The target is Mth938 domain-containing protein.

Target sequence: MMSSPTISSIPWGRIQFSDSDNLPEGKDYKVYPGGGRPWDWNETGTRQSPGAQTGDVEELVTKGCTHVVLSRGMHEKLGVPDATVRWLESQGIEVYVAETRKAVETYNVLTREGKKVGGVIHSTC

Starting minibinder: GLSEERLAYLREDLAQFRENHPKIARVYEVARELGLSEEEALEAVGLAAIRYFGEPGERRDPDDPEFYEAALRQ

Nothing here has been tested at the bench: all structures and all effects on binding are a model's predictions.

The first variant changes the binder by Tyr9Arg, and predicted binding is far weaker than for the starting design, our baseline. Tyr9, on helix 1, lies against the target's Met74, Glu99 and Arg101, and hydrogen bonds to Glu99 and the Met74 backbone. With arginine there, the model cannot place the binder reliably. A flexible, positive side chain is probably a poor substitute for the ring, especially beside the target's own arginine.

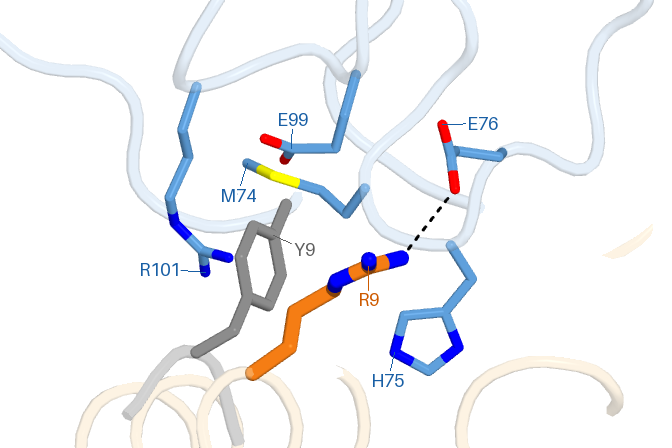
Tyr9Arg, with the old side chain in gray, the new one in orange, and target residues Met74, His75, Glu76, Glu99 and Arg101 in blue. In every panel, a dashed line is a polar contact in that particular model; a bond that most other predictions lack is treated as absent in the text.

Leu10Gln/Phe53Val is predicted to be very harmful. Leu10 on helix 1 only grazes the target's His75, while Phe53 on helix 3 rests against the target's Trp12 and Thr124. The variant has no dependable bound structure. Valine may be too short to replace the aromatic ring, though the polar glutamine could share the blame.

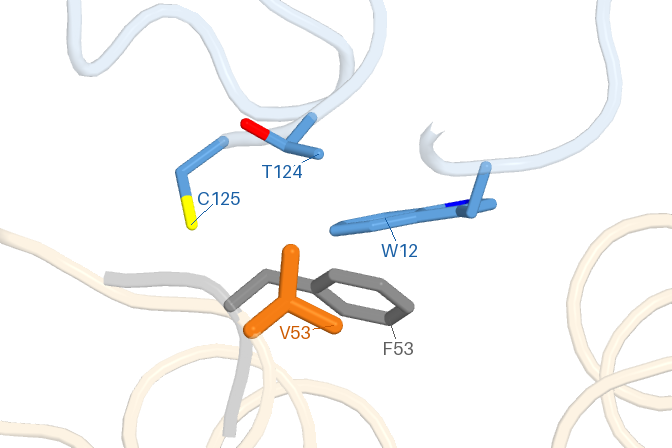
Phe53Val, overlaid on the baseline pose, near target residues Trp12, Thr124 and Cys125.

With Gln16Ser/Phe17Met, the modelled interaction gets much weaker. Both positions are on helix 1, where Gln16 touches the target's Pro11 and hydrogen bonds to the backbone of its Trp12, and Phe17 leans on that same tryptophan. The new contacts are uncertain, but serine has less reach than glutamine, and methionine offers no flat aromatic face.

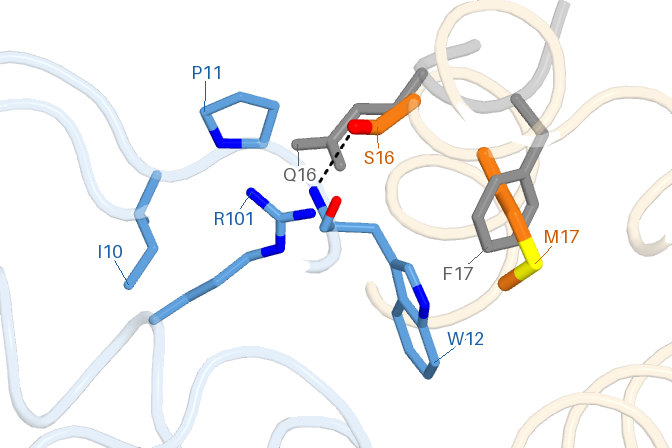
Gln16Ser/Phe17Met beside the target's Ile10, Pro11, Trp12 and Arg101.

Phe17Tyr/Asn20Tyr is far inferior by the score. It adds a hydroxyl to the ring that meets the target's Trp12, and puts a large ring one helical turn along, where Asn20 just brushes the target's Pro11 and Arg14. No convincing complex emerges. Either change might crowd this target loop.

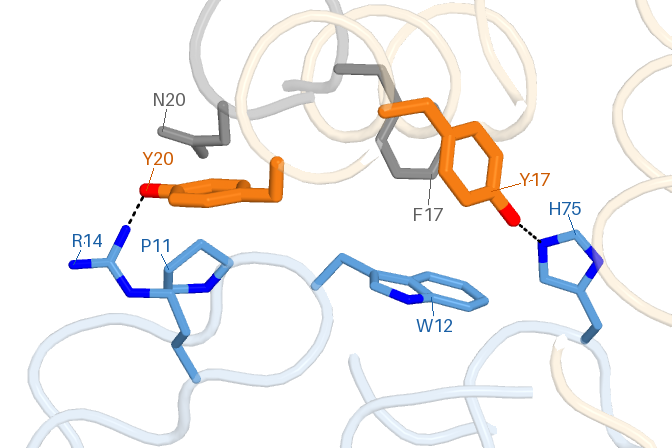
Phe17Tyr/Asn20Tyr with target residues Pro11, Trp12, Arg14 and His75.

Next comes Leu10Glu/Ile50His, for which predicted binding is much weaker. In the baseline, Ile50 on helix 3 sits against the target's His75 and Cys125, with the binder's Leu10 at the fringe of that histidine. The variant's placement is unreliable, but trading two greasy side chains for charged or polar ones plausibly makes this patch costlier to bury.

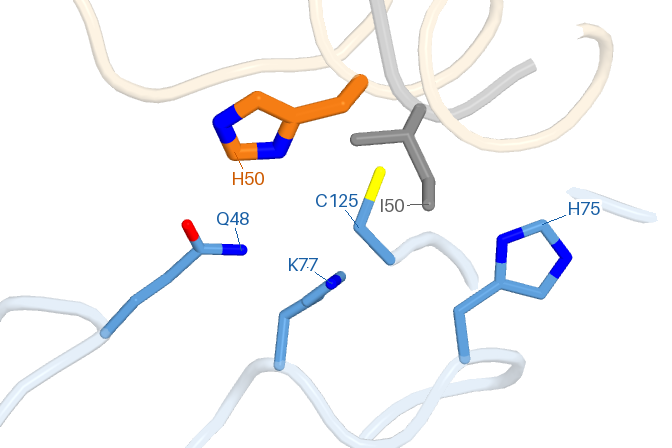
Ile50His among the target's Gln48, His75, Lys77 and Cys125.

Arg6Ser/Ala49Trp is predicted to be harmful, though less so than the earlier variants. Arg6 on helix 1 hydrogen bonds to the target's His75, and Ala49 on helix 3 fits against the target's Trp12. Serine is probably too short to keep the bond, and tryptophan may be too big for alanine's space. Without a trustworthy pose, both ideas remain inferences.

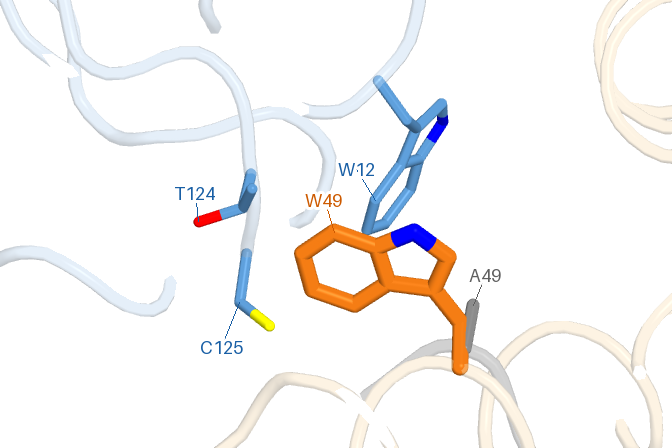
Ala49Trp, placed on the baseline pose, beside target residues Trp12, Thr124 and Cys125.

Under Arg6Pro/Leu10Met, the modelled interaction becomes far weaker. Both original side chains face the target's His75, the arginine bonding to it and the leucine hardly reaching it. Proline cannot donate that hydrogen bond and may also distort helix 1. The model settles on no clear arrangement, and methionine's part cannot be separated out.

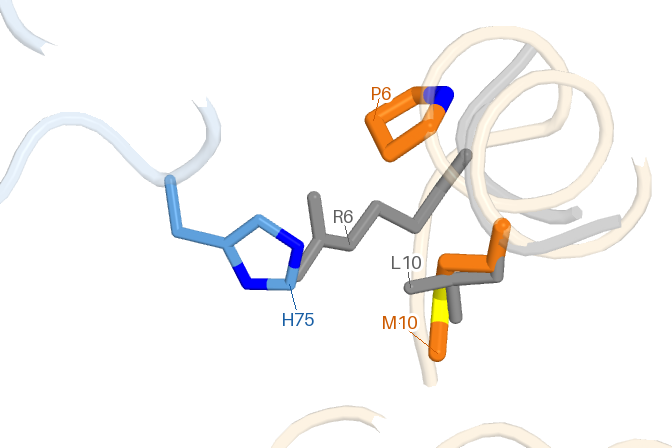
Arg6Pro/Leu10Met superimposed on the baseline pose, with the target's His75.

Tyr9Glu/Gly46His scores as far inferior. It removes the tyrosine ring from the target's Met74, Glu99 and Arg101, and adds bulk on helix 3 where Gly46 scarcely meets the target's His75. Where this variant would sit is unclear. Since arginine also fared badly at position 9, loss of the tyrosine is a likelier explanation than any one charge, although the new histidine may contribute.

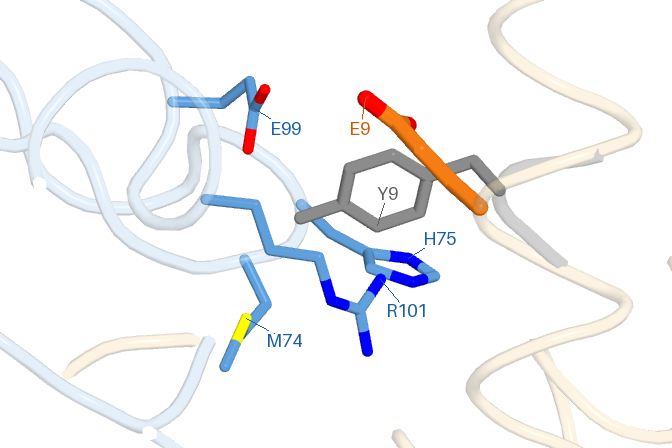
Tyr9Glu, mapped onto the baseline pose, with target residues Met74, His75, Glu99 and Arg101.

The pair His21Thr/Pro56Gly is predicted to be strongly harmful. Both lie in binder loops: His21 has only a glancing contact with the target's Trp12, and Pro56 has no consistent partner. The variant cannot be docked with confidence, which these contacts do not explain. Swapping rigid proline for flexible glycine might loosen the binder's shape.

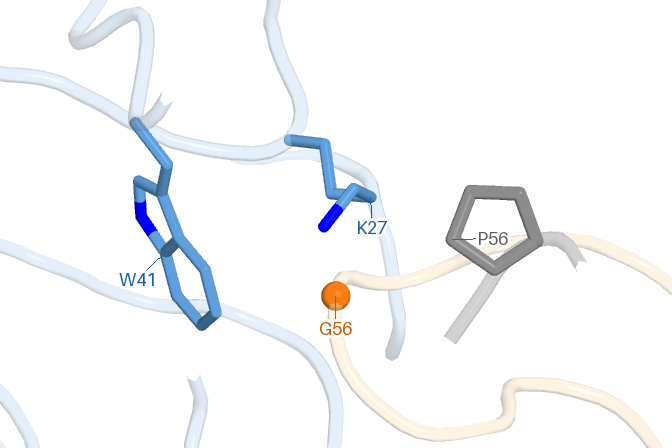
Pro56Gly, overlaid on the baseline pose, with the target's Lys27 and Trp41.

Phe53Ile, on its own, makes predicted binding much weaker. The baseline's ring lies against the target's Trp12 and Thr124, and with isoleucine no reliable binding mode remains. Because isoleucine is also hydrophobic, greasiness alone seems insufficient here. The size and flat shape of phenylalanine probably matter.

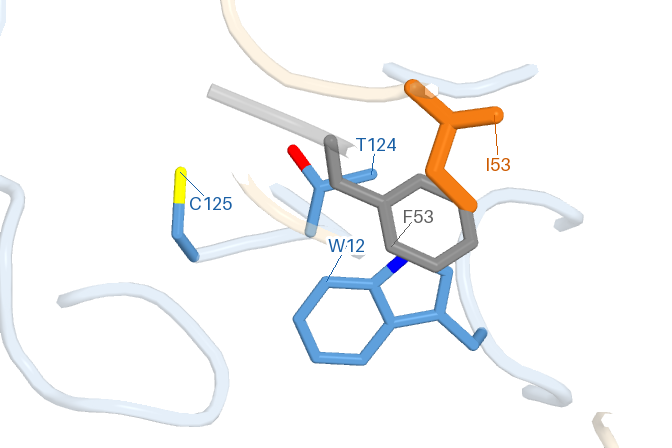
Phe53Ile next to target residues Trp12, Thr124 and Cys125.

Arg6Pro/Phe53Asp is greatly inferior by the score, so the starting design is still the baseline. The variant gives up both the arginine that bonds to the target's His75 and the ring that covers its Trp12 and Thr124. Its own contacts are in doubt, but a small charged group beside tryptophan and a proline in a helix are both plausible liabilities.

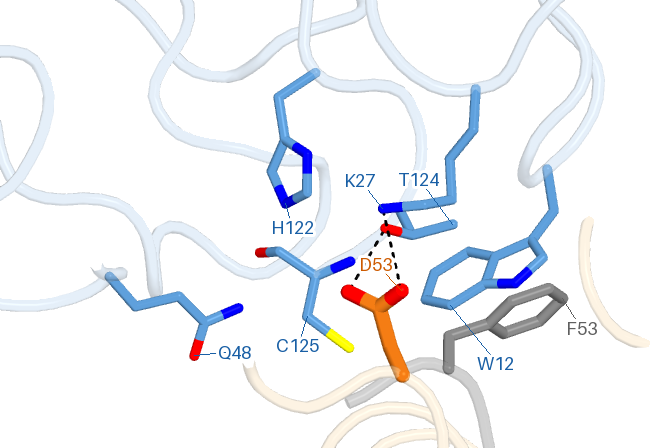
Phe53Asp with surrounding target residues, including Trp12, His122, Thr124 and Cys125.

With Gly46Lys, predicted binding is stronger. Glycine at this helix 3 position makes only marginal contact with the target's His75, whereas lysine lies against it, and the binder's Tyr9 now meets that histidine too. Lysine's long hydrocarbon stem likely supplies packing surface while its charged tip can stay in water. This variant becomes the baseline.

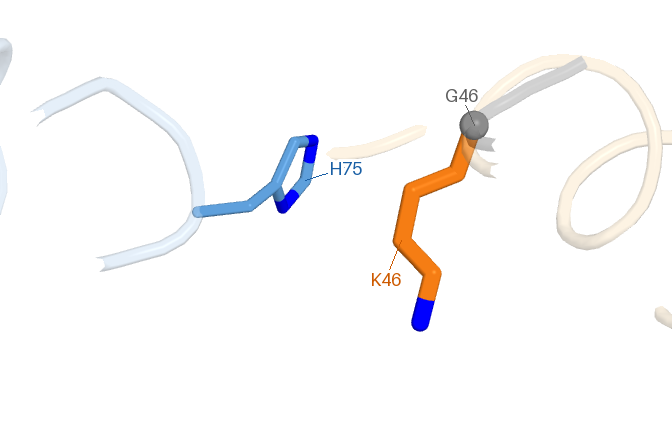
Gly46Lys beside the target's His75.

His21Phe/Gly57Glu is predicted to be helpful. In one binder loop, phenylalanine only skims the target's Trp12, as histidine did. In another, position 57 goes from having no lasting contact to forming a salt bridge with the target's Arg47, while elsewhere a hydrogen bond from the binder's Asn20 to the target's Arg14 is lost. The new charge pair is a tempting explanation, but neither change is tested alone. Both join Lys46 in the baseline.

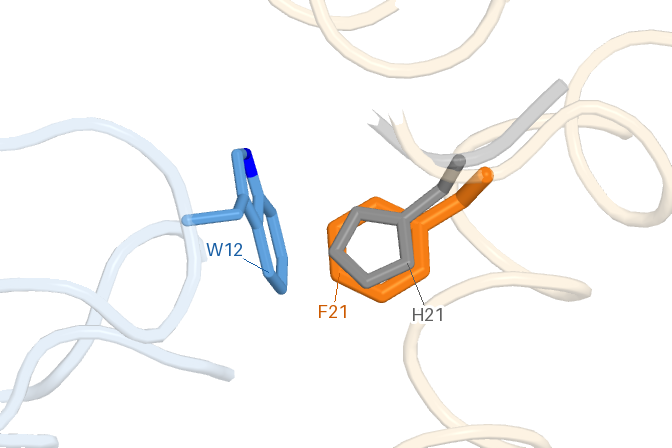
His21Phe near the target's Trp12.

Tyr9Arg returns on this updated baseline, and the modelled interaction gets far weaker. This time the new contacts can be read. Arginine forms a salt bridge with the target's Glu99 but sits close to its like-charged Arg101, and the tyrosine's packing against target residues Met74, His75, Glu99 and Arg101 is gone. The binder's Arg6 also loses its bond to His75, and its Glu12 comes away from Arg101, although its Ile50 gains contact with the target's Cys125. A salt bridge apparently cannot repay the lost ring and the nearby repulsion, and Tyr9 stays.

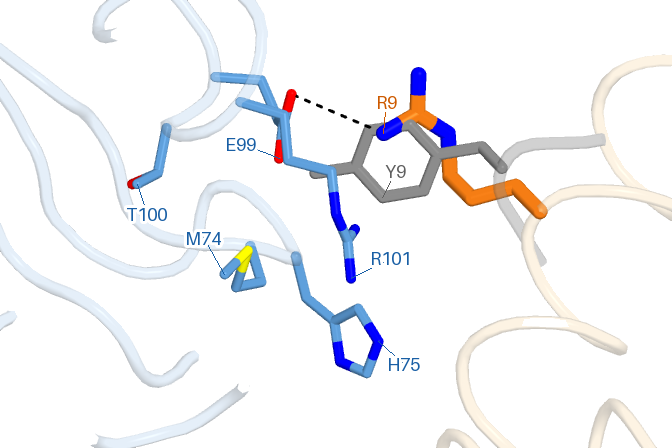
Tyr9Arg among target residues Met74, His75, Glu99, Thr100 and Arg101.

Arg51Gln/Glu55Asp is superior by the score. Position 51 on helix 3 has no persistent target contact before or after. In the binder's loop, Glu55 forms a salt bridge with the target's Arg47, touches its Gln48 and hydrogen bonds to that residue's backbone. The shorter Asp55 gives up the salt bridge but nestles against both residues, keeps the hydrogen bond, and adds another from its own backbone to Gln48. A closer fit may be the reason, though removing the positive charge at 51 could also help. Both changes are carried forward.

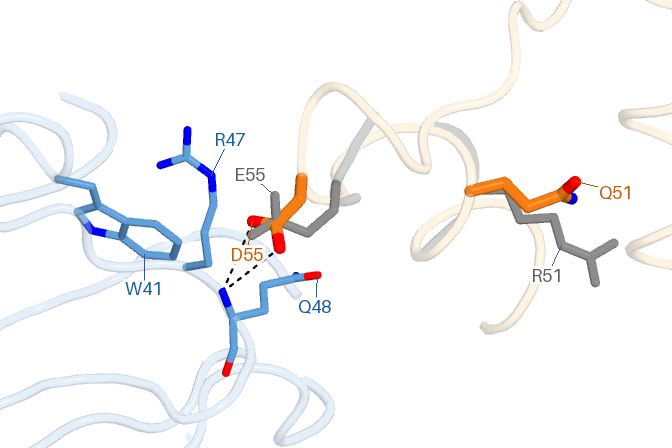
Arg51Gln/Glu55Asp with the target's Trp41, Arg47 and Gln48.

For Phe21Leu/Ile50Leu, predicted binding is far weaker. In the baseline, the binder's Phe21 is at the edge of the target's Trp12, and its Ile50 now rests on the target's Lys77. Both replacements stay hydrophobic, yet the model finds no secure fit. Losing the ring or moving the side chain's branch point may upset packing, at the interface or within the binder, and neither change is kept.

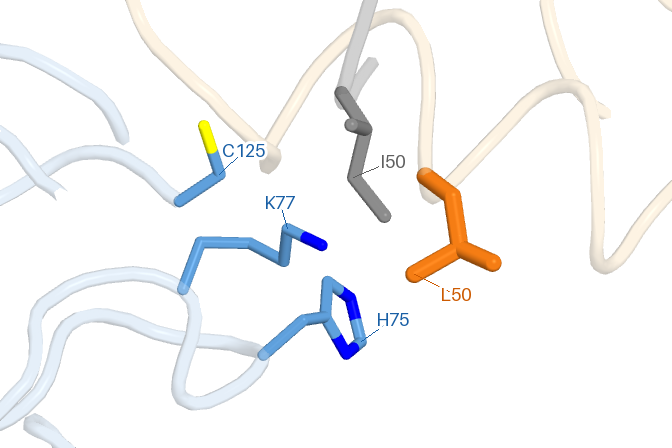
Ile50Leu, set onto the baseline pose, near target residues His75, Lys77 and Cys125.

The best design overall carries His21Phe/Gly46Lys/Arg51Gln/Glu55Asp/Gly57Glu. Its predicted binding is much stronger than that of the starting design, and its interface is modelled with confidence.

Final sequence: GLSEERLAYLREDLAQFRENFPKIARVYEVARELGLSEEEALEAVKLAAIQYFGDPEERRDPDDPEFYEAALRQ

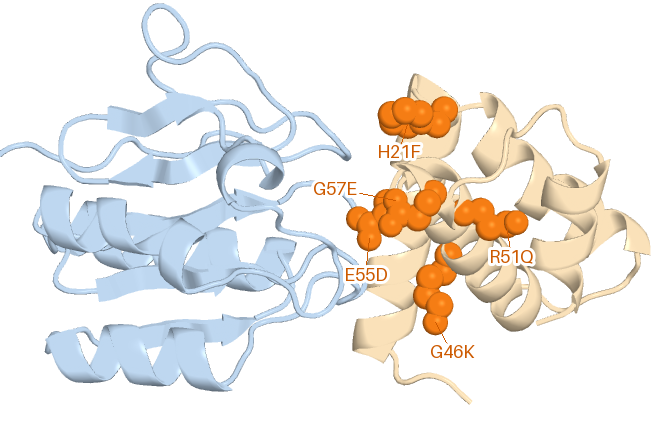
The final complex, with the target in pale blue, the binder in pale orange, and side chains that differ from the start as orange spheres.

The predictions favor a binder that surrounds the target's Trp12 and His75. Around Trp12, that means phenylalanines at binder positions 17 and 53, a small alanine at 49, and Gln16 reaching the target's backbone. The binder's Asp13, never varied, hydrogen bonds to both Trp12 and His75 and forms a salt bridge with the target's Arg101. The binder's Tyr9 spans the neighboring target patch of Met74, His75, Glu99 and Arg101, while its Arg6 donates a hydrogen bond to His75. The evidence is firmest where single changes isolate a position: tyrosine at 9, phenylalanine at 53, and lysine in place of glycine at 46 to add packing against His75.

Beyond that core, the predictions favor keeping the binder's Ile50 and fitting a short acidic residue at loop position 55 against the target's Arg47 and Gln48, though both lessons come from paired changes. The binder's Glu57 is retained, but its salt bridge is not among the final design's contacts. The things to avoid are replacing the rings at 9 and 53 with charged or smaller aliphatic side chains and, more tentatively, proline at 6, bulk at 49, and polar residues at 10 and 50. Every predicted gain here leaves the central contacts with Trp12 and the Tyr9 patch in place and adds new ones around them.